An arginine on a helix marked one edge of the site, with an aspartate nearby and a largely hydrophobic stretch running from there toward the glycine-tipped C-terminal tail. The target was the sulfur carrier subunit of a bacterial molybdopterin synthase, and the binder was an antibody Fv.

Target sequence: MKTIKIRYFAMLREETGKDWEDLKTNASNLVELFDELKGLYHFSLPREALRAAVNNSFCDWQEQLVDGSEVVLVPPVAGG

Starting design: VH: QVQLKESGPDLVQPSQTLSLTCTVSGFSLTSYAVHWVRQPPGKGLEWVGTLEPGGSTYYNSALKSRLSISRDTSKNQVFLKLSSLETEDTAMYYCTRGSQYSRYGGILEYWGQGTSVTVSS VL: DIQMTQTTSSLSASLGDRVTFSCRASQDVRGDLNWYQQKPDGTVKLLIFYALIRVSGVPSRFSGSGSGTDYSLTIANLEQEDFATYFCQQYLSLPVTFGSGTKLEIK

This is the structural model for those sequences.
């Protein structure tokens, strides 16, 4: 069990209704975390449409999560 | 590969119209927002206006009455016209490309080198 | 309009130092905040977006932090190329607005 901070931007901010949250999770990597979040919030975008960052750096979806990680999912935005 | 380059006169007189061109490469003007940003000497950056991929424009309200931003997508050019010039319009002028990850393209991902414009008699 | 305030106009530091730049917004910008570096020759580049995320190729000694109205950029282990001016910028709403900048000078 670990606690991570997740920040939401763009359409994910709308879909979660949150700017950020502290989440207790057993997810070991970003794939598992995304699947958990998609189940909670029913995100409209698939994982392949997003990029992920942990502790301020873009990373692979297989990146391992440790207690205290800060995670950002980066969606596409309109007009861009 | 993404490049933006500003060009235009470096010295203009008050009451004249400034005409600047931003020539872009490595992306399509129909896919990304392009902004104009200026910096008066010794001062901070000021947003001038935005040309969106769809062709809509947004202008700084303080400049709107004197400002026109347009494009020629076939020539990869974005244009700035600022009429009724004042000495306060003296600045470095930049064009920038917004990121697809931001509303309004407000993450200014790539910048031109800038072009210096002096408004003086 | 959202005002961005950088109250410190210049900082002096030595190679190897750690410095922190402060930026305050006149209202909550919800992390829609960027940091830019401007070299003395006028060249500008994006360092950090979403208040936190380093652009690819930006060295790990740069980090962003903050939320709400209060944001910071930290440079650890200063190198010669880091002596430049740093601007914050919000894009939560138009007009996009910038802080006045903080110049980092060699001590």
């Amino acid at each position: 069990m670990k606690t991570i901070k997740i920040r939401y931007f763009a359409m994910l901010r709308e879909e979660t209704g949150k700017d950020w949250e502290d989440l207790k999770t057993n997810a070991s990597n970003l794939v598992e975390l995304f699947d958990e979040l998609k189940g909670l919030y029913h995100f409209s975008l698939p994982r392949e449409a997003l990029r992920a960052a942990v502790n301020n750096s873009f990373c692979d979806w297989q990146e391992q999560l440790v207690d205290g990680s800060e995670v950002v999912l980066v969606p596409p935005v309109a007009g861009g | 590969q993404v490049q933006l380059k500003e060009s235009g006169p470096d010295l203009v007189q008050p009451s004249q119209t400034l005409s600047l061109t931003c020539t872009v490469s490595g992306f399509s003007l129909t896919s990304y927002a392009v902004h104009w940003v200026r910096q008066p000497p010794g001062k901070g950056l000021e947003w001038v206006g935005t040309l969106e991929p769809g062709g809509s424009t947004y202008y700084n309200s303080a400049l709107k009455s004197r400002l026109s931003i347009s494009r020629d997508t076939s020539k990869n050019q974005v244009f700035l016209k600022l009429s009724s010039l004042e000495t306060e319009d003296t600045a470095m002028y930049y064009c920038t490309r917004g990121s697809q990850y931001s509303r309004y393209g407000g993450i200014l991902e790539y910048w031109g080198q800038g072009t210096s414009v002096t408004v003086s008699s | 309009d959202i005002q961005m305030t950088q109250t410190t106009s210049s900082l002096s530091a030595s190679l190897g130092d750690r410095v922190t730049f402060s930026c305050r917004a006149s209202q909550d910008v919800r992390g829609d905040l960027n940091w830019y570096q401007q070299k003395p020759d006028g060249t500008v580049k994006l360092l950090i977006f979403y208040a936190l995320i380093r652009v690819s190729g930006v060295p790990s000694r740069f980090s962003g932090s903050g939320s709400g109205t209060d944001y910071s950029l930290t440079i650890a282990n200063l190198e010669q190329e880091d002596f430049a001016t740093y601007f914050c910028q919000q894009y939560l709403s138009l007009p996009v607005t910038f802080g006045s900048g903080t110049k980092l000078e060699i001590k």

Every structure here was computed, and every verdict on binding came from a prediction about the interface, with nothing measured. Binder residues carry HC or LC for the heavy or light chain, numbered sequentially along each chain; all other residues are the target's.

At the start, LC Asp32 formed a salt bridge with Arg13. LC Arg30 lay against that arginine despite their like charges, made a backbone hydrogen bond with it and paired with Asp19. LC Tyr50 covered Phe9 and Val74, LC Ile53 met Phe58 and Val72, LC Arg54 hydrogen-bonded to Ser57, and HC Tyr101 rested on Pro75 and Pro76. Each step was compared with the incumbent, the best design up to then.

## Step 1: LC 49

Changing LC phenylalanine 49 to threonine left predicted binding about the same, and the starting design remained the incumbent. This framework phenylalanine had only grazed Phe58. The smaller threonine packed against it in a shifted pose, which also brought LC Tyr50 onto Phe58 and HC Tyr101 onto Arg51, for no net benefit.

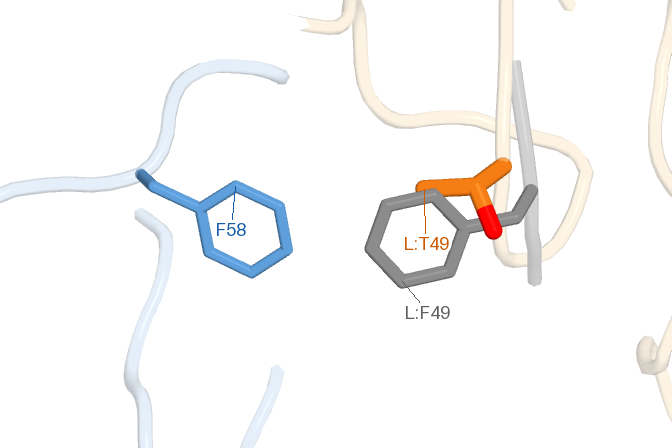
LC phenylalanine 49 to threonine beside Phe58, with the old side chain gray, the new one orange and the target's residues blue. Throughout, dashed lines are the polar contacts of just the one model drawn; only those that persist from model to model count as bonds in the text.

## Step 2: HC 103 and LC 56

Together, HC arginine 103 to isoleucine and LC serine 56 to glycine scored level with the incumbent and were not kept. The arginine, in CDR-H3, had lacked a stable partner, whereas isoleucine reached Val77. Glycine gave up the serine's faint touch on Phe58. Neither original side chain seemed to contribute much in this pose.

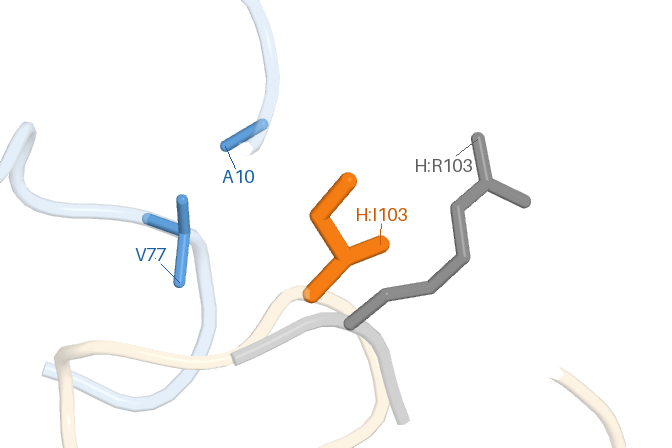
HC arginine 103 to isoleucine, with Ala10 and Val77.

## Step 3: HC 101

HC tyrosine 101 to tryptophan was predicted to impair binding and was dropped. Tyrosine had lain on Pro75 and Pro76, a favorable arrangement for an aromatic ring. The variant could not be placed with confidence, so crowding by the larger indole was only a possible explanation.

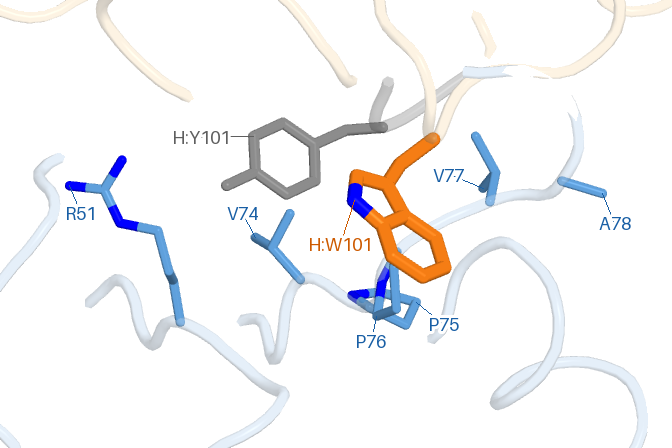
HC tyrosine 101 to tryptophan, laid onto the earlier design's pose near Pro75, Pro76 and Val77.

## Step 4: LC 30

With LC arginine 30 to asparagine, the design scored far below the incumbent. No reliable pose emerged. The CDR-L1 arginine had spanned Arg13 and Asp19, and a short, neutral amide could not reproduce its salt bridge to the aspartate. Losing that reach and charge probably outweighed any relief from repulsion by Arg13.

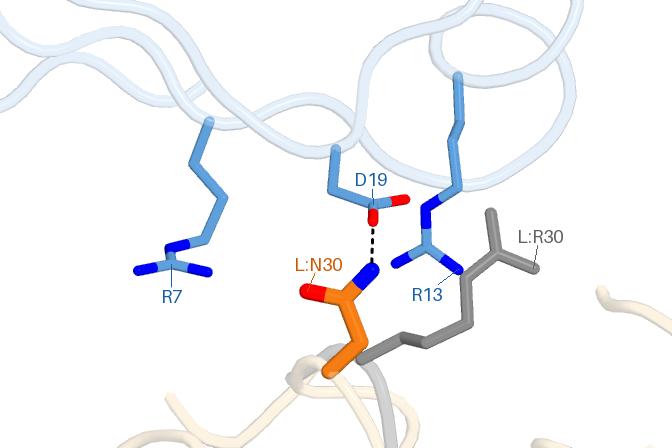
LC arginine 30 to asparagine, with Arg7, Arg13 and Asp19.

## Step 5: LC 52

LC leucine 52 to histidine was predicted to destabilize the complex severely and was discarded. The leucine, in CDR-L2, had only brushed Arg7, Asn56 and Glu70, and the variant had no dependable placement. Such light contacts hardly explained the loss; perhaps the rigid ring did not fit.

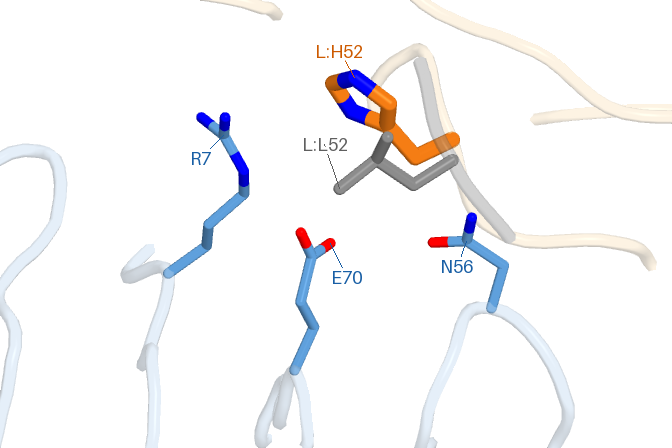
LC leucine 52 to histidine, with Arg7, Asn56 and Glu70.

## Step 6: LC 52

LC leucine 52 to isoleucine was predicted to improve binding, and this design became the incumbent. Where leucine had made glancing contact, isoleucine packed against Arg7, Glu70 and Val72 and formed a backbone hydrogen bond with Asn56. LC Gly64 and LC Gly66 gained backbone hydrogen bonds to Asn56 and Arg7, respectively. Branching nearer the main chain apparently let this face of the light chain sit more snugly.

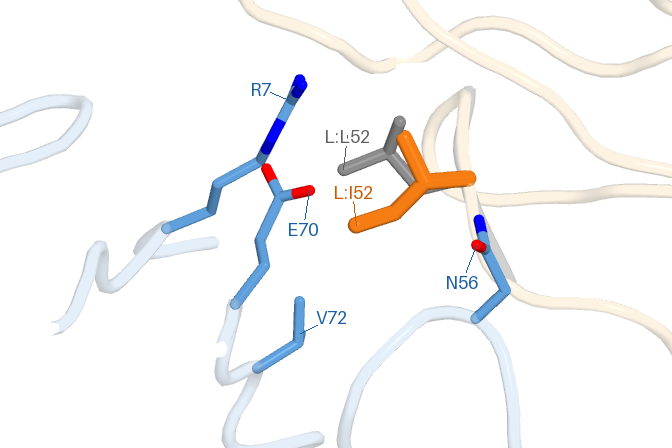
LC leucine 52 to isoleucine, with Arg7, Asn56, Glu70 and Val72.

## Step 7: LC 52

Taking LC isoleucine 52 to glycine scored above the new incumbent and replaced it. The isoleucine's packing vanished, leaving a slight touch on Asn56, and the pose shifted. HC Tyr101 left Val74 and gained Met11, while HC Ser99 and HC Glu109 hydrogen-bonded to the backbone of Pro76 and Ala78, respectively. HC Gln100 lost its main-chain bond with Val77, and LC Asp28 moved away from the like-charged Asp19. Removing the side chain seemed to permit a better seating of the whole Fv.

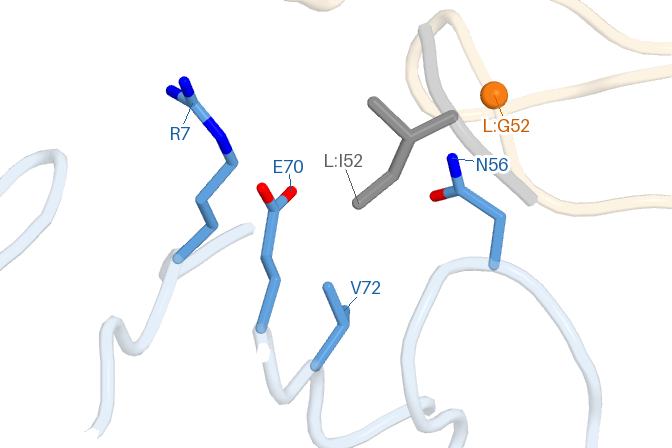
LC isoleucine 52 to glycine, with Arg7, Asn56, Glu70 and Val72.

## Step 8: HC 109

Shortening HC glutamate 109 to aspartate made no appreciable difference to the predicted stability, so glutamate stayed. It had packed on Val77 and Ala78 and hydrogen-bonded to the latter's backbone. Aspartate lay on Ala78 and Gly79 without that bond, and HC Tyr110 also reached Gly79. The tail appeared to accept either arrangement.

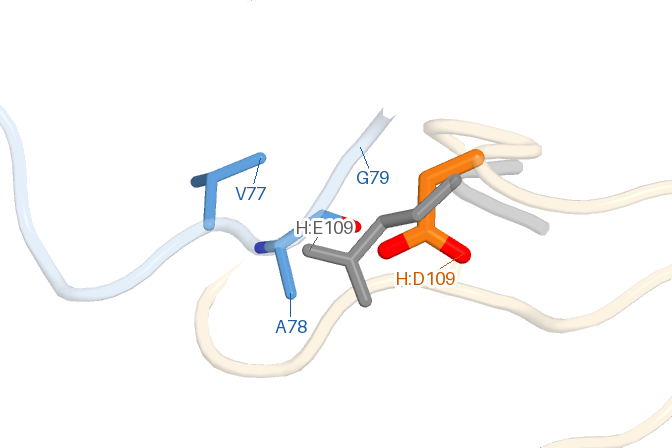
HC glutamate 109 to aspartate, with Val77, Ala78 and Gly79.

## Step 9: HC 101

HC tyrosine 101 to aspartate scored about even with the incumbent and was not adopted. The ring had contacted Met11, Leu45, Pro75 and Pro76, whereas aspartate scarcely reached Met11, and several contacts with the tail lapsed. However, HC Tyr104 came onto Ala10 and Met11 and hydrogen-bonded to Glu14. That neighboring aromatic plausibly made up for the loss.

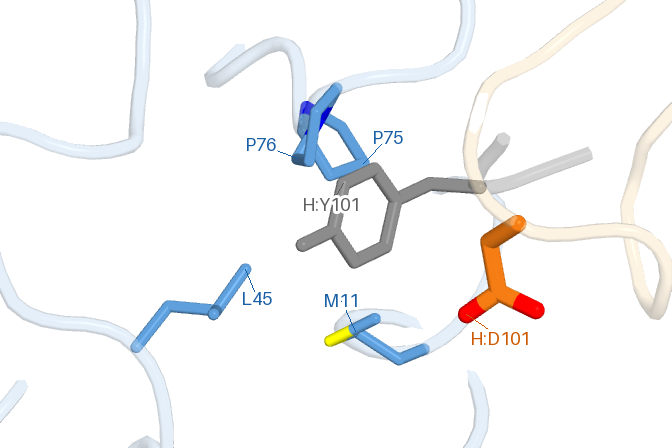
HC tyrosine 101 to aspartate, with Met11, Leu45, Pro75 and Pro76.

## Step 10: LC 31 and LC 91

The pairing of LC glycine 31 to glutamine with LC tyrosine 91 to aspartate was predicted to stabilize the complex, and both edits were carried forward. Glycine had barely met Phe9; glutamine packed against Phe9 and Arg7 and hydrogen-bonded to the arginine, as suits a long side chain with a polar tip. LC 91, in CDR-L3, had no lasting target contact before or after.

Elsewhere, HC Tyr101 gained a main-chain hydrogen bond with Met11 and HC Ser102 met Ala10, while LC Tyr50 left Val74. Glutamine offered the more visible explanation, but neither edit was tested alone.

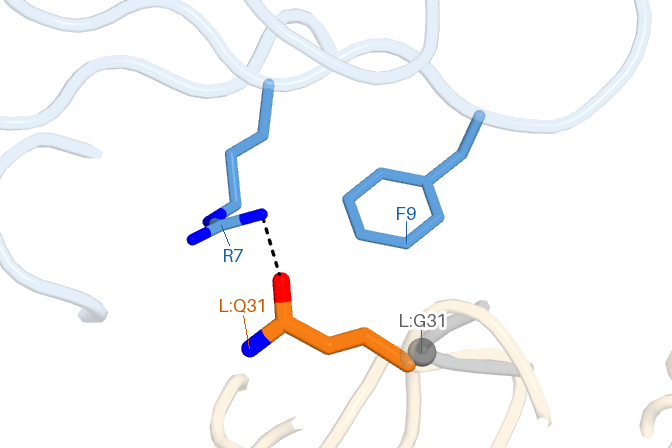
LC glycine 31 to glutamine, with Arg7 and Phe9.

## Step 11: HC 103

HC arginine 103 to leucine fell far below the incumbent in score and was rejected. By now the arginine formed a salt bridge with Glu14, whereas leucine merely skimmed Val77. The pose shifted, taking HC Tyr101 off Met11 and Leu45 and back onto Val74. The salt bridge likely held CDR-H3 against the helix, which would explain why a hydrophobic replacement had been tolerated in step 2, before that pairing existed.

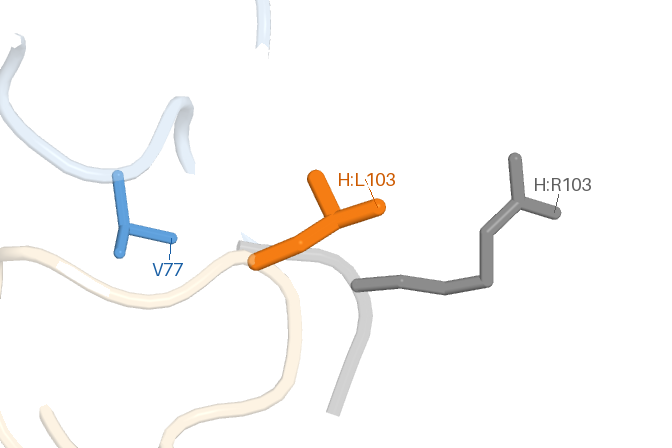
HC arginine 103 to leucine near Val77, with the old binder laid onto the new pose.

## Step 12: LC 52

Reverting LC glycine 52 to leucine was predicted to impair binding sharply, so glycine was retained. Leucine packed on Asn56, which glycine had hardly touched, but HC Tyr101 lost its main-chain bond with Met11 and HC Ser102 left Ala10. Bulk here seemed to disturb the fit across the interface. Isoleucine had been accommodated better than leucine or histidine, yet having no side chain had surpassed it.

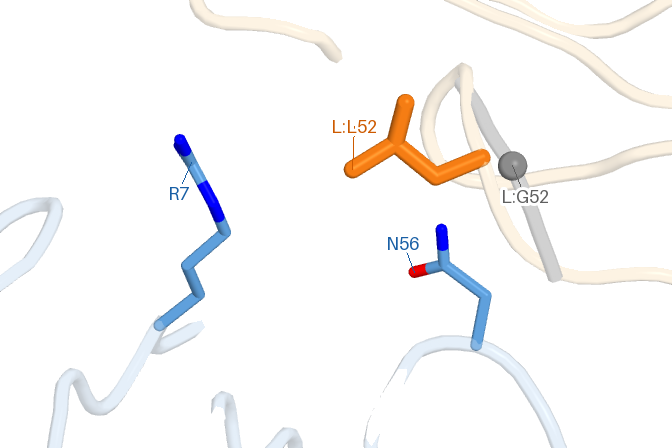
LC glycine 52 to leucine, with Arg7 and Asn56.

## Step 13: HC 110

Predicted binding was essentially unchanged by HC tyrosine 110 to glutamate, and the incumbent stood. Both residues packed against Ala78. Such a small contact apparently required no aromatic ring and tolerated a nearby charge.

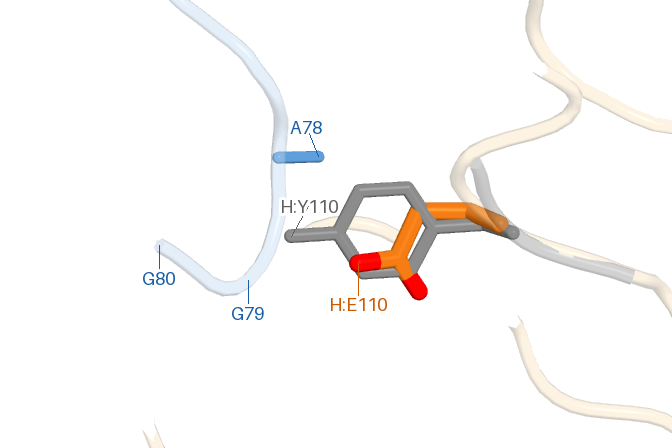
HC tyrosine 110 to glutamate, with Ala78, Gly79 and Gly80.

## Step 14: HC 101 and LC 30

Combining HC tyrosine 101 to aspartate with LC arginine 30 to lysine was predicted to destabilize the complex, and neither was kept. Aspartate touched Ala10, Pro75 and Val77 but gave up Met11, Leu45 and Pro76, along with the main-chain bond. Lysine preserved the Asp19 salt bridge and the backbone bond with Arg13 but no longer packed on that arginine. The aspartate had been neutral in step 9, though on an earlier incumbent, so the loss could not be assigned to lysine alone.

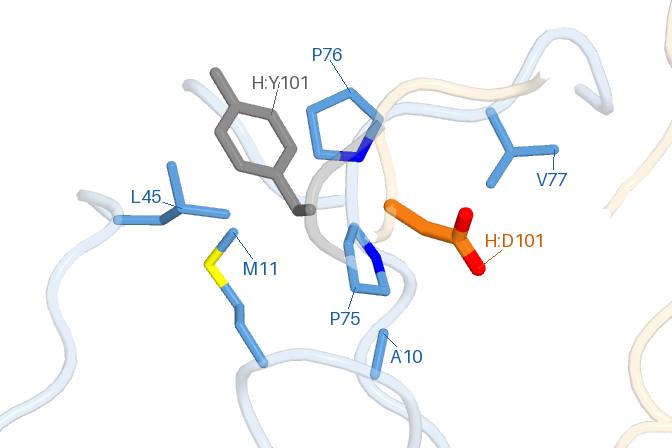
HC tyrosine 101 to aspartate, with Ala10, Met11, Leu45, Pro75, Pro76 and Val77.

## Step 15: LC 49

LC phenylalanine 49 to histidine scored well below the incumbent, a large loss, and was set aside. The phenylalanine now rested on Val74 and Val77. The more polar histidine met Phe58 instead, and the pose shifted much as in step 11, pulling HC Tyr101 from Met11 and Leu45. A nonpolar ring seemed to matter once it lay on the valines, unlike in step 1, where threonine had replaced a nearly idle residue.

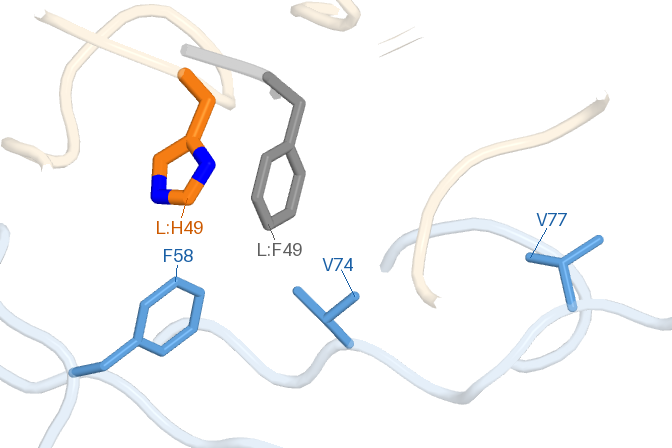
LC phenylalanine 49 to histidine, with Phe58, Val74 and Val77.

## Step 16: LC 50 and LC 92

A large drop in predicted binding followed LC tyrosine 50 to arginine together with LC leucine 92 to isoleucine, and the incumbent held. The tyrosine had packed on Phe9, while the leucine had only skirted Arg13. The variant yielded no trustworthy pose. Putting a charge in place of an aromatic contact was the likelier cause, though the edits were not separated.

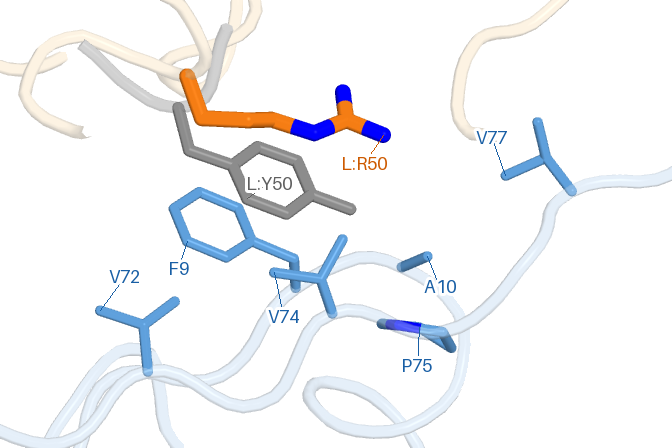
LC tyrosine 50 to arginine, with Phe9, Val72, Val74 and Val77.

## Step 17: LC 49 and LC 56

LC phenylalanine 49 to tyrosine, made with LC serine 56 to arginine, was predicted to destabilize the complex greatly and was not retained. The phenylalanine had covered Val74 and Val77, and the serine had hydrogen-bonded to Arg51 and touched Gly79. With the variant's placement uncertain, either a hydroxyl among the valines or a bulky positive charge beside Arg51 could have been responsible.

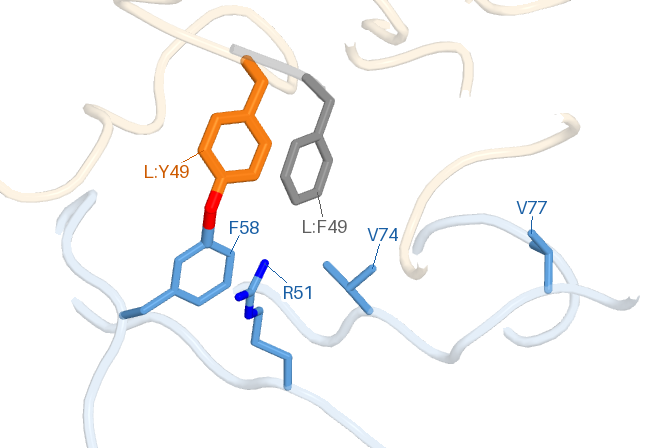
LC phenylalanine 49 to tyrosine, with Arg51, Phe58, Val74 and Val77.

## The resulting design

The best design was the one from step 10, carrying LC glycine 31 to glutamine, LC leucine 52 to glycine and LC tyrosine 91 to aspartate. It scored far above the start, and its interface was predicted with confidence.

Final design: VH: QVQLKESGPDLVQPSQTLSLTCTVSGFSLTSYAVHWVRQPPGKGLEWVGTLEPGGSTYYNSALKSRLSISRDTSKNQVFLKLSSLETEDTAMYYCTRGSQYSRYGGILEYWGQGTSVTVSS VL: DIQMTQTTSSLSASLGDRVTFSCRASQDVRQDLNWYQQKPDGTVKLLIFYAGIRVSGVPSRFSGSGSGTDYSLTIANLEQEDFATYFCQQDLSLPVTFGSGTKLEIK

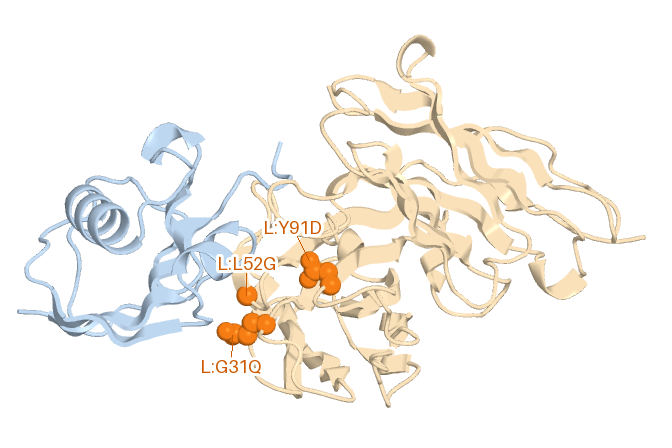
The whole final complex, with the target pale blue, the binder pale orange and the side chains that differ from the start shown as orange spheres.

## What the target wanted

The predictions favored a hydrophobic center flanked by matched charges. At the center, LC Phe49 lay on Val74 and Val77, LC Tyr50 on Phe9, and LC Ile53 on Phe58 and Val72. HC Tyr101 spanned Met11, Leu45, Pro75 and Pro76, although its ring proved replaceable in an earlier background. Around these, the favored design placed long positive side chains at LC 30 for Asp19 and HC 103 for Glu14, an acid at LC 32 for Arg13, glutamine at LC 31 for Arg7, and serine at LC 56 for Arg51. LC 52 did best as glycine, while HC 109 and HC 110, along the tail, tolerated the substitutions tried.

The predictions argued against leucine or histidine at LC 52, tryptophan at HC 101, and removing the charge from LC 30. Once the Fv had shifted into its final pose, they also disfavored a polar ring at LC 49 and any edit that broke the salt bridge from HC 103 to Glu14.